The starting design is an antibody Fv modelled against a NUMOD1 domain-containing protein from Carnobacterium viridans. All structures and binding effects described here are predicted, not measured.

Target sequence: MKSETEMKMIKRKRSKEVTVRNKFTGEEKVFNTVGEASEFLGCSRVHLSGIISGKRKNRTEYIFSTD

Starting design: VH: QVQLVQSGAEVKKPGSSVKVSCKASGGTDDSSAISWVRQAPGQGLEWMGWIDSDFRLTNYAQKFQGRVIITADESSNTAYMELNSLKSEDTAVYYCAKEGLLTDPNDPDDQFEVIAIWGQGTMVTVSS VL: DIVLTQTPLSLPVSLGDQASISCRSSQSLVDSNGNTDLHWYLQKPGQSPKLLIYKASNRASGVPDRFSGSGSGTDFTLKISRVEAEDLGVYFCSQDYNLTQETFGAGTKLELK

A model of the two together, with the target as the first chain:
């Protein structure tokens, strides 16, 4: 079993910066986590994660990318 | 499970407008979009547009741009489709349809978003 | 716009027959994540459409295993291994690859001979 410290390190290592680009203006913002990006967008973290993975539809003016 | 209940049948004169309602009830899914699709008698399905309530965005099929207005009232879980300048060829059954969240067999912790839940349809007849 | 061409437009069958319905897309429906954005619906007489197959080959919940979808890219097939009376109606393919102009095929009517 991995220790709690190892699990925290694995979770931090799997956290991805999220680049949010407006496809019309080209302006970019970079967020440290999907959660922070979702707060900026006004949607749930789970919803944005689904958009980034391609499972959910991206109806926004933004393009999302991760490391 | 989410259910979509639409307003009743309408008979309209050419040049007038119709506004069809679509109330969502019963479910607590995370899907945010309602599409509108119509079907003329004996014909196929024609996509009209969608509204995404999380982002408050709309998109209309090019054929209906300028004549259709899709809105939503989040407090009542109701979407609306208004079609203006009605013509006889607008006689059709109008459906609202909601995205369902469907299992990805290759990644069971994630779900696809696909139109899966349809209202019962609203017949709109345009005649003089 | 992405055009979906269904063949045949009418498919007469006897109960117990195998049925095969084709949908051809004017362009590839494989998205940037490798998923195929093609879906199948059945509309029984007097009813709303019901989702049968999503992402080309996945059966929706409650859909019998006699239904199967296949294909990738531009050519897609829906098969019914043994047609039952409850399968009669009009089958539509649809694409949501282009979220600003979603489209349906014209439909294939599955009907008794």
């Amino acid at each position: 079993m991995k220790s709690e410290t190892e699990m925290k390190m694995i979770k931090r290592k799997r956290s991805k910066e999220v680049t949010v680009r407006n496809k019309f203006t080209g302006e970019e913002k970079v967020f440290n986590t999907v959660g922070e990006a979702s707060e900026f967008l006004g949607c749930s973290r789970v919803h944005l994660s689904g958009i980034i993975s391609g499972k959910r539809k991206n109806r926004t003016e933004y393009i999302f990318s991760t490391d | 499970q989410v259910q979509l209940v639409q307003s009743g049948a309408e008979v309209k004169k050419p040049g007038s407008s119709v506004k069809v309602s679509c109330k969502a009830s019963g479910g607590t899914d995370d899907s945010s979009a309602i599409s509108w699709v119509r079907q003329a008698p004996g014909q196929g399905l024609e996509w009209m547009g969608w509204i995404d309530s999380d982002f408050r965005l709309t998109n209309y099929a090019q054929k209906f741009q300028g004549r259709v207005i899709i809105t939503a009232d989040e407090s009542s879980n109701t979407a609306y489709m208004e079609l203006n300048s009605l013509k006889s060829e607008d006689t059709a059954v109008y459906y609202c349809a909601k995205e369902g969240l469907l299992t990805d067999p290759n990644d069971p912790d994630d779900q696809f978003e696909v139109i899966a839940i349809w209202g019962q349809g609203t017949m709109v007849t345009v005649s003089s | 716009d992405i055009v979906l061409t269904q063949t045949p437009l009418s498919l007469p069958v006897s109960l117990g027959d195998q049925a095969s319905i084709s949908c051809r897309s004017s362009q590839s429906l494989v998205d940037s994540n490798g998923n195929t954005d093609l879906h199948w619906y059945l509309q029984k007489p007097g009813q709303s459409p019901k989702l049968l197959i999503y992402k080309a080959s996945n059966r929706a919940s409650g859909v019998p295993d006699r239904f199967s979808g296949s294909g990738s890219g531009t050519d897609f097939t829906l098969k019914i291994s043994r047609v039952e009376a409850e399968d009669l109606g009009v089958y539509f393919c649809s694409q949501d690859y282009n979220l600003t102009q979603e489209t349906f095929g014209a439909g294939t009517k599955l009907e008794l001979k």

Numbering runs sequentially along each chain. Binder residues are marked VH or VL, and unmarked residues belong to the target.

The Fv sits over a basic target loop and meets it with acidic side chains. VH D104 forms a salt bridge with K55, VH E113 with R56 and R59, VH E99 with K57 and R59, and VH D52 with R59, while VL D96 and VL E102 pair with K57. VH A33 and VH W50 lie against R59. Nearby, VH D54 hydrogen-bonds to H47, and VH F55 rests among C43, H47, I51 and T60.

Each mutant is compared with the reference, the best design so far, beginning with this one.

## Mutant 1: VL L99G

VL L99 lies against K57. With glycine tried in its place, binding drops, per model. No reliable pose emerges, so new contacts cannot be read. Glycine probably removes a nonpolar support for the lysine and may loosen CDR-L3. The starting design remains the reference.

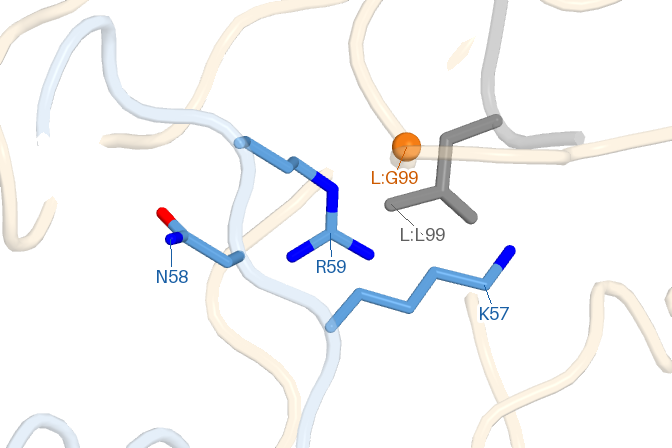
VL L99G is shown with the old side chain in gray, the new residue in orange and target K57, N58 and R59 in blue. Only one of the repeated predictions is pictured each time, with dashes for its possible hydrogen bonds; the text goes by what most predictions agree on, which may be fewer bonds.

## Mutant 2: VH F55H

Here it is VH F55, in contact with C43, H47, I51 and T60, that becomes histidine: predicted binding worsens. Histidine keeps only T60, and neighbouring VH D54 loses H47. New salt bridges to K55 do not compensate. The smaller, more polar ring seems a poor fit for this largely nonpolar patch, and phenylalanine stays.

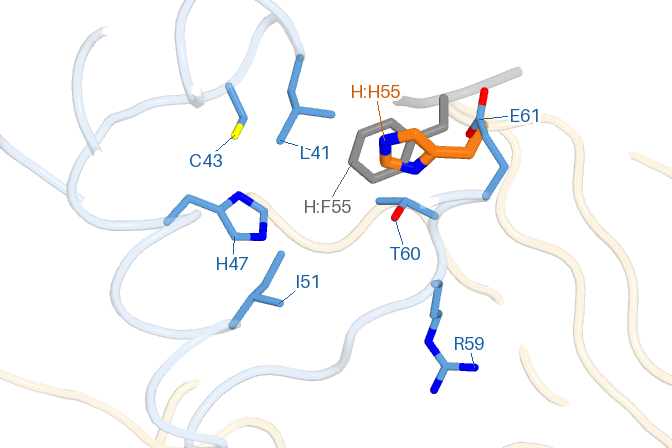
VH F55H is shown with target L41, C43, H47, I51, R59, T60 and E61.

## Mutant 3: VH D54N/D107G/F112Y and VL L99F

In the reference, VH D54 bonds to H47, VH D107 grazes K55, VH F112 leans on K55 and VL L99 meets K57. Incorporating all four mutations is predicted to leave affinity about the same. VH N54 keeps the hydrogen bond, VH G107 and VH Y112 make no lasting contact, and VL F99 spreads across K57, N58 and R59. Gains and losses may cancel, but they cannot be separated. None of these mutations is kept.

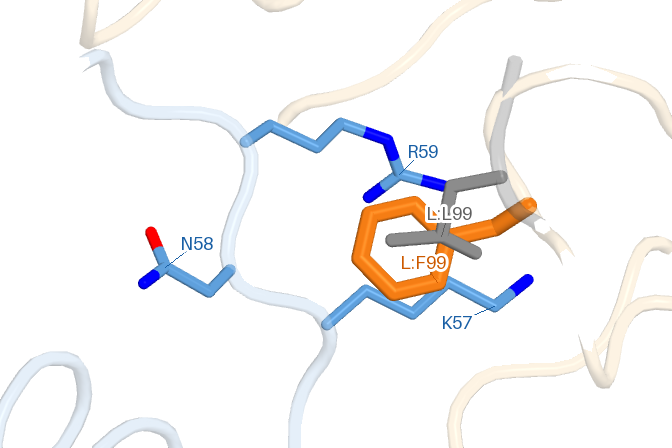
VL L99F is shown with target K57, N58 and R59.

## Mutant 4: VH Q111F

VH Q111 only brushes K55 and R56. When phenylalanine is tried, modelled binding holds steady. The ring settles against R56, but an added contact evidently need not bring a net gain. The reference is unchanged.

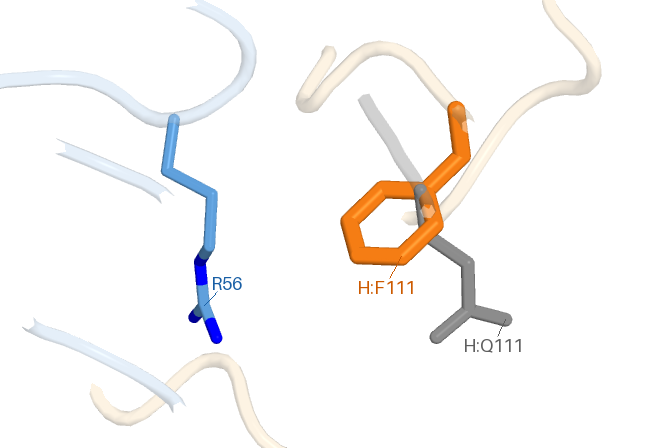
VH Q111F is shown with target R56.

## Mutant 5: VH D54E

It is VH D54, touching and hydrogen-bonding to H47, that is lengthened here: predicted binding holds. Glutamate contacts C43 and H47 and bonds to the S44 backbone, while VH E113 loses its bridge to R59. One hydrogen bond appears to substitute for another, and the mutation is not adopted.

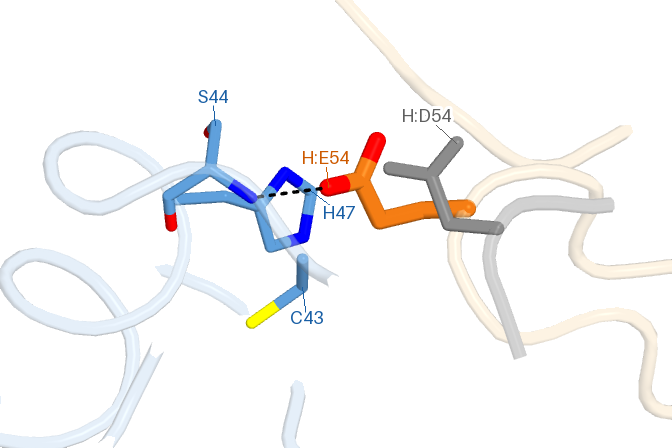
VH D54E is shown with target C43, S44 and H47.

## Mutant 6: VH E113S

VH E113 bridges R56 and R59 and hydrogen-bonds to the backbones of K55 and K57. Incorporating serine is expected to reduce affinity. The main-chain bond to K55 and the contact with R56 survive, but the salt bridges and the bond to K57 disappear. Serine presumably lacks the reach and charge to hold several parts of the loop at once, so glutamate stays.

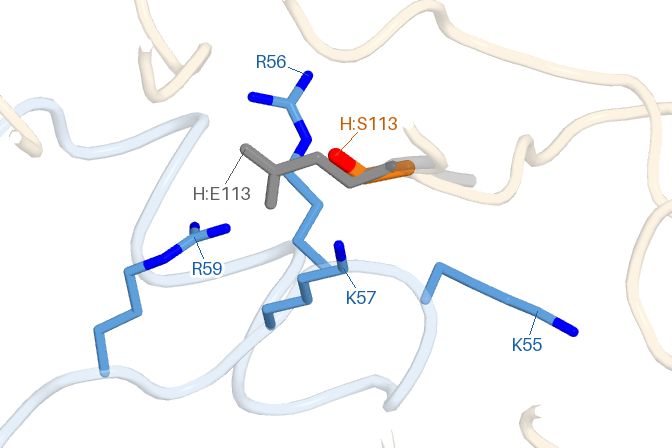
VH E113S is shown with target K55, R56, K57 and R59.

## Mutant 7: VH F55D

Aspartate is tried in place of the ring that covers C43, H47, I51 and T60; binding drops sharply, per model. The complex has no dependable pose. Burying a charge on a nonpolar surface is costly, which may explain why aspartate fares worse than histidine. The reference stands.

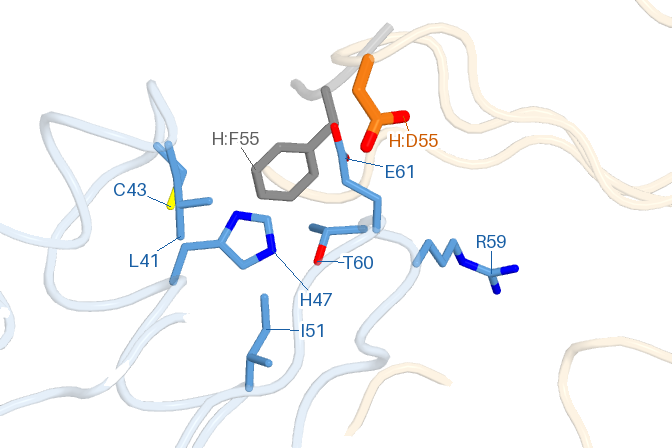
VH F55D is shown with target L41, C43, H47, I51, R59, T60 and E61.

## Mutant 8: VH F112W

This time it is VH F112, resting on K55, that is enlarged: computed binding stays about level. Tryptophan scarcely reaches K55 and VH D104 loses its bridge there, while VL L99 gains contact with R59. As in mutant 3, close contact from this ring seems dispensable. The mutation is not kept.

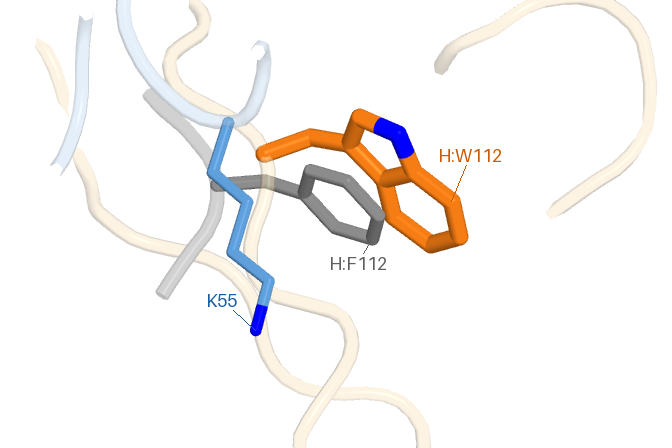
VH F112W is shown with target K55.

## Mutant 9: VH E99D

VH E99 lies along K57 and pairs with both K57 and R59. Incorporating the shorter aspartate is not predicted to alter affinity appreciably. It keeps these contacts, although VH E113 again loses its bridge to R59. Charge may matter more than exact length here. The reference retains glutamate.

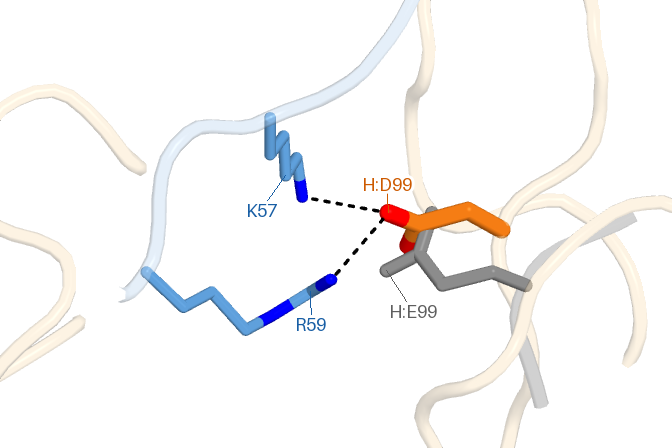
VH E99D is shown with target K57 and R59.

## Mutant 10: VH W50D

VH W50 flanks R59. With aspartate tried here, modelled binding falls, and no pose can be trusted. An acid might seem a natural partner for arginine, but R59 already has acidic partners, and the broad indole ring probably offers support that another carboxylate cannot. Tryptophan stays.

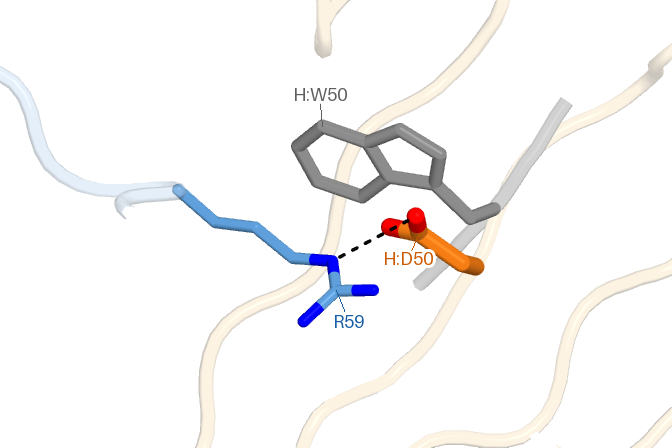
VH W50D is shown with target R59.

## Mutant 11: VH A33V

It is VH A33, also against R59, that now becomes valine: predicted binding improves. Valine keeps that contact while its surroundings adjust. VH D54 gains a hydrogen bond to the S44 backbone and VH R56 one to the L41 backbone, whereas VH D52 loses its bridge to R59. A little extra bulk may fill space and seat CDR-H2 more favorably. This mutant becomes the reference.

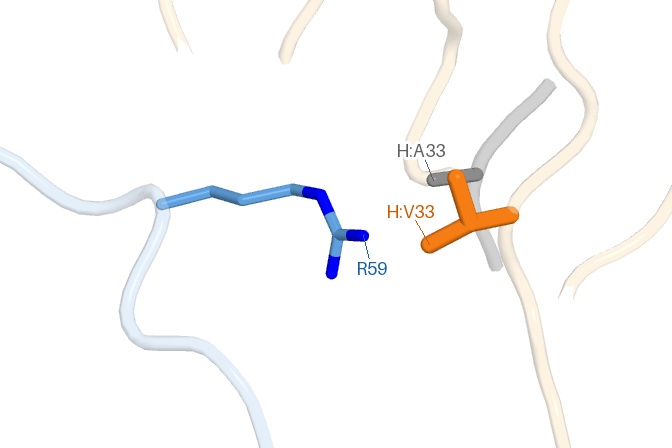
VH A33V is shown with target R59.

## Mutant 12: VH Q111V

In the new reference, VH Q111 just grazes K55. Incorporating valine lowers predicted affinity. Valine grazes K55 too, so the contacts do not explain the loss. Since phenylalanine is tolerated in the starting design, branching near the backbone is a likelier cause than lost polarity. Glutamine is retained.

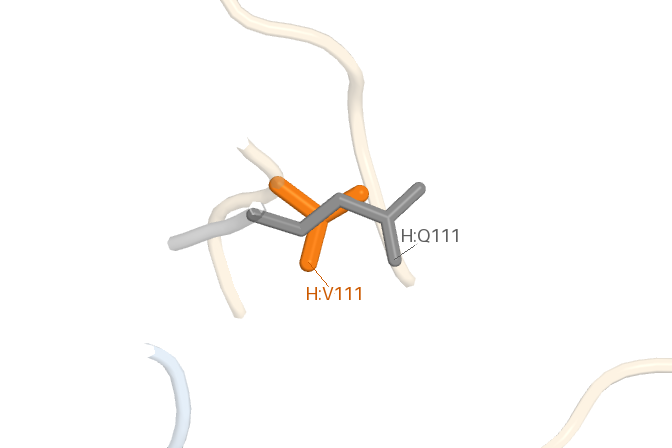
VH Q111V is shown, with no target residue near enough to draw.

## Mutant 13: VL D37Y

VL D37 has no persistent contact with the target. Tyrosine is tried, and binding rises, per model. It makes no lasting contact either, but VH L101 and VH Q111 now engage K55, the latter with a hydrogen bond. Some other contacts lapse, including that of VH D110 with K55. The benefit appears indirect, perhaps through the positioning of CDR-H3. VL D37Y joins VH A33V in the reference.

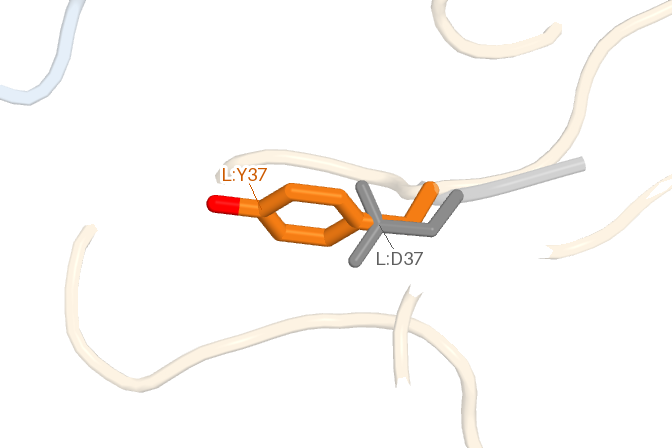
VL D37Y is shown, with no target residue near enough to draw.

## Mutant 14: VH D30N/S31D/S32P/S53T

VH D30 makes a backbone hydrogen bond with R56, VH S31 brushes R56, VH S32 brushes H47 and R56, and VH S53 has no stable contact. It is their joint replacement that is assessed: predicted binding improves.

VH D31 now forms a salt bridge with R56 and VH P32 rests against H47, while VH N30 and VH T53 hold no steady contact. VH L101 also gains contact with R56. A better placed charge and a stiffer CDR-H1 are plausible causes, but no single mutation can be credited. All four enter the reference.

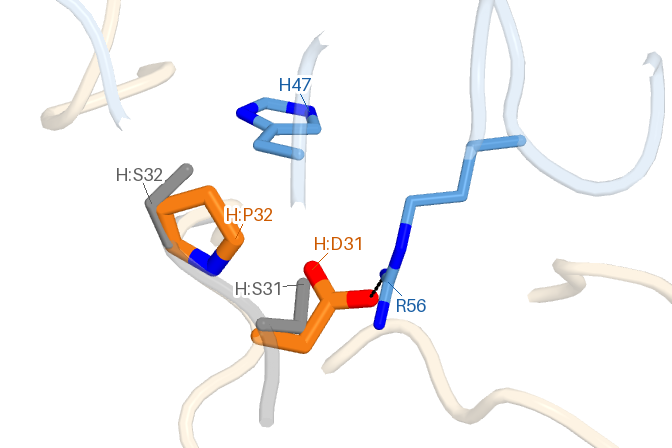
VH S31D/S32P is shown with target H47 and R56.

## Mutant 15: VH V33W

VH V33 sits against R59. Incorporating tryptophan is expected to reduce affinity greatly. The ring still meets R59, but VH L101 loses its packing with R56 and VH E113 its packing with K57. Taken with alanine and valine, this suggests a space that rewards modest filling but cannot comfortably hold an indole. Valine stays.

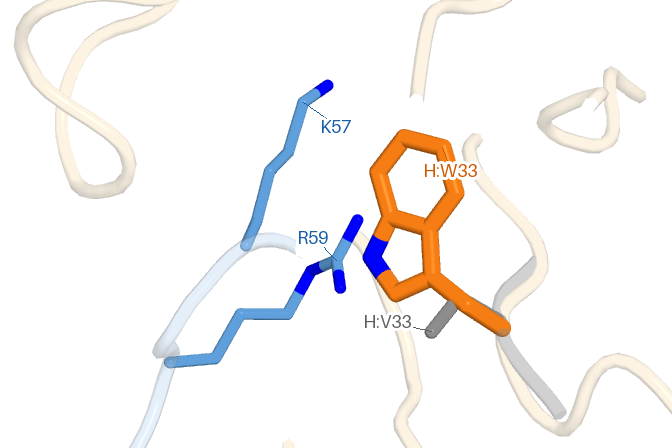
VH V33W is shown with target K57 and R59.

## Mutant 16: VH V114Q

VH V114 makes only glancing contact with K57. When glutamine is tried, modelled binding drops steeply. Glutamine finds no stable target partner, and the pose shifts. VH E99 loses its bridges to K57 and R59, and VH Q111 its bond to K55, although VH D109 gains a bridge to R45. Valine probably supports the shape of CDR-H3, and it is retained.

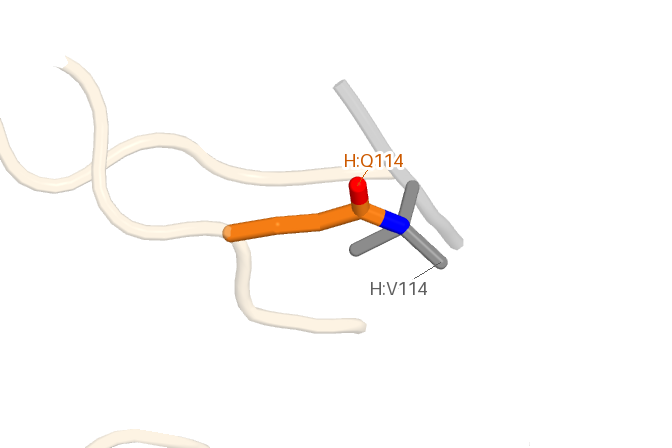
VH V114Q is shown with the old binder laid onto the new pose and no target residue near enough to draw.

## Mutant 17: VH W50R/D52A/E99R/E113Q

VH W50 flanks R59, VH D52 lightly touches H47 and R59, and VH E99 and VH E113 between them bridge R56, K57 and R59. Here it is this whole group that changes: predicted binding worsens greatly, with no reliable pose. Removing three acids and adding two arginines likely turns attraction to the basic loop into repulsion, though the share of each mutation is unknown. The reference stands.

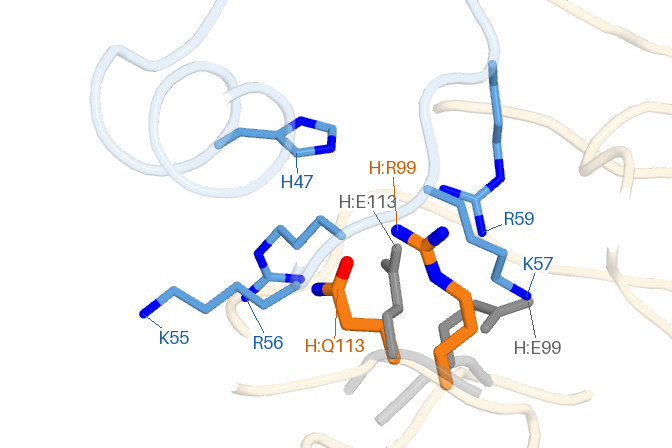
VH E99R/E113Q is shown with target H47, K55, R56, K57 and R59, the mutant laid onto the earlier design's pose.

## What the target favors

The best design is mutant 14, which carries VH D30N/S31D/S32P/A33V/S53T and VL D37Y. It is predicted to bind far better than the starting design, and its interface is modelled with confidence.

Final design: VH: QVQLVQSGAEVKKPGSSVKVSCKASGGTDNDPVISWVRQAPGQGLEWMGWIDTDFRLTNYAQKFQGRVIITADESSNTAYMELNSLKSEDTAVYYCAKEGLLTDPNDPDDQFEVIAIWGQGTMVTVSS VL: DIVLTQTPLSLPVSLGDQASISCRSSQSLVDSNGNTYLHWYLQKPGQSPKLLIYKASNRASGVPDRFSGSGSGTDFTLKISRVEAEDLGVYFCSQDYNLTQETFGAGTKLELK

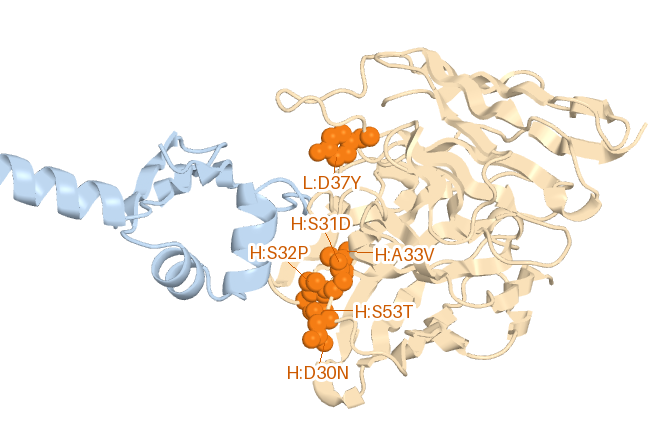
The whole final complex is shown with the target in pale blue, the binder in pale orange and side chains that differ from the start as orange spheres.

The predictions favor acidic side chains around the target's basic loop: VH D31 for R56, VH E99 for K57 and R59, VL D96 for K57, and VH E113 for R56, R59 and the loop backbone. Either acid serves at VH 99. These charges work alongside nonpolar support, with tryptophan at VH 50 and a modest side chain such as valine at VH 33 against R59, and leucine or possibly phenylalanine at VL 99 against K57. VH L101 and VH Q111 hold K55.

The neighbouring patch of L41, C43, H47, I51 and T60 favors a hydrophobic ring at VH 55, bordered by VH P32 and by hydrogen bonds from VH D54 and VH R56. Tyrosine at VL 37 and valine at VH 114 are also preferred, despite little or no direct contact.

The predictions argue against polar replacements for VH F55 or VH V114, an acid at VH 50, excess bulk at VH 33, valine at VH 111, trimming VL L99 or VH E113, and making the acidic cluster more positive. Even against so basic a loop, they favor keeping the nonpolar side chains over exchanging them for more negative charge.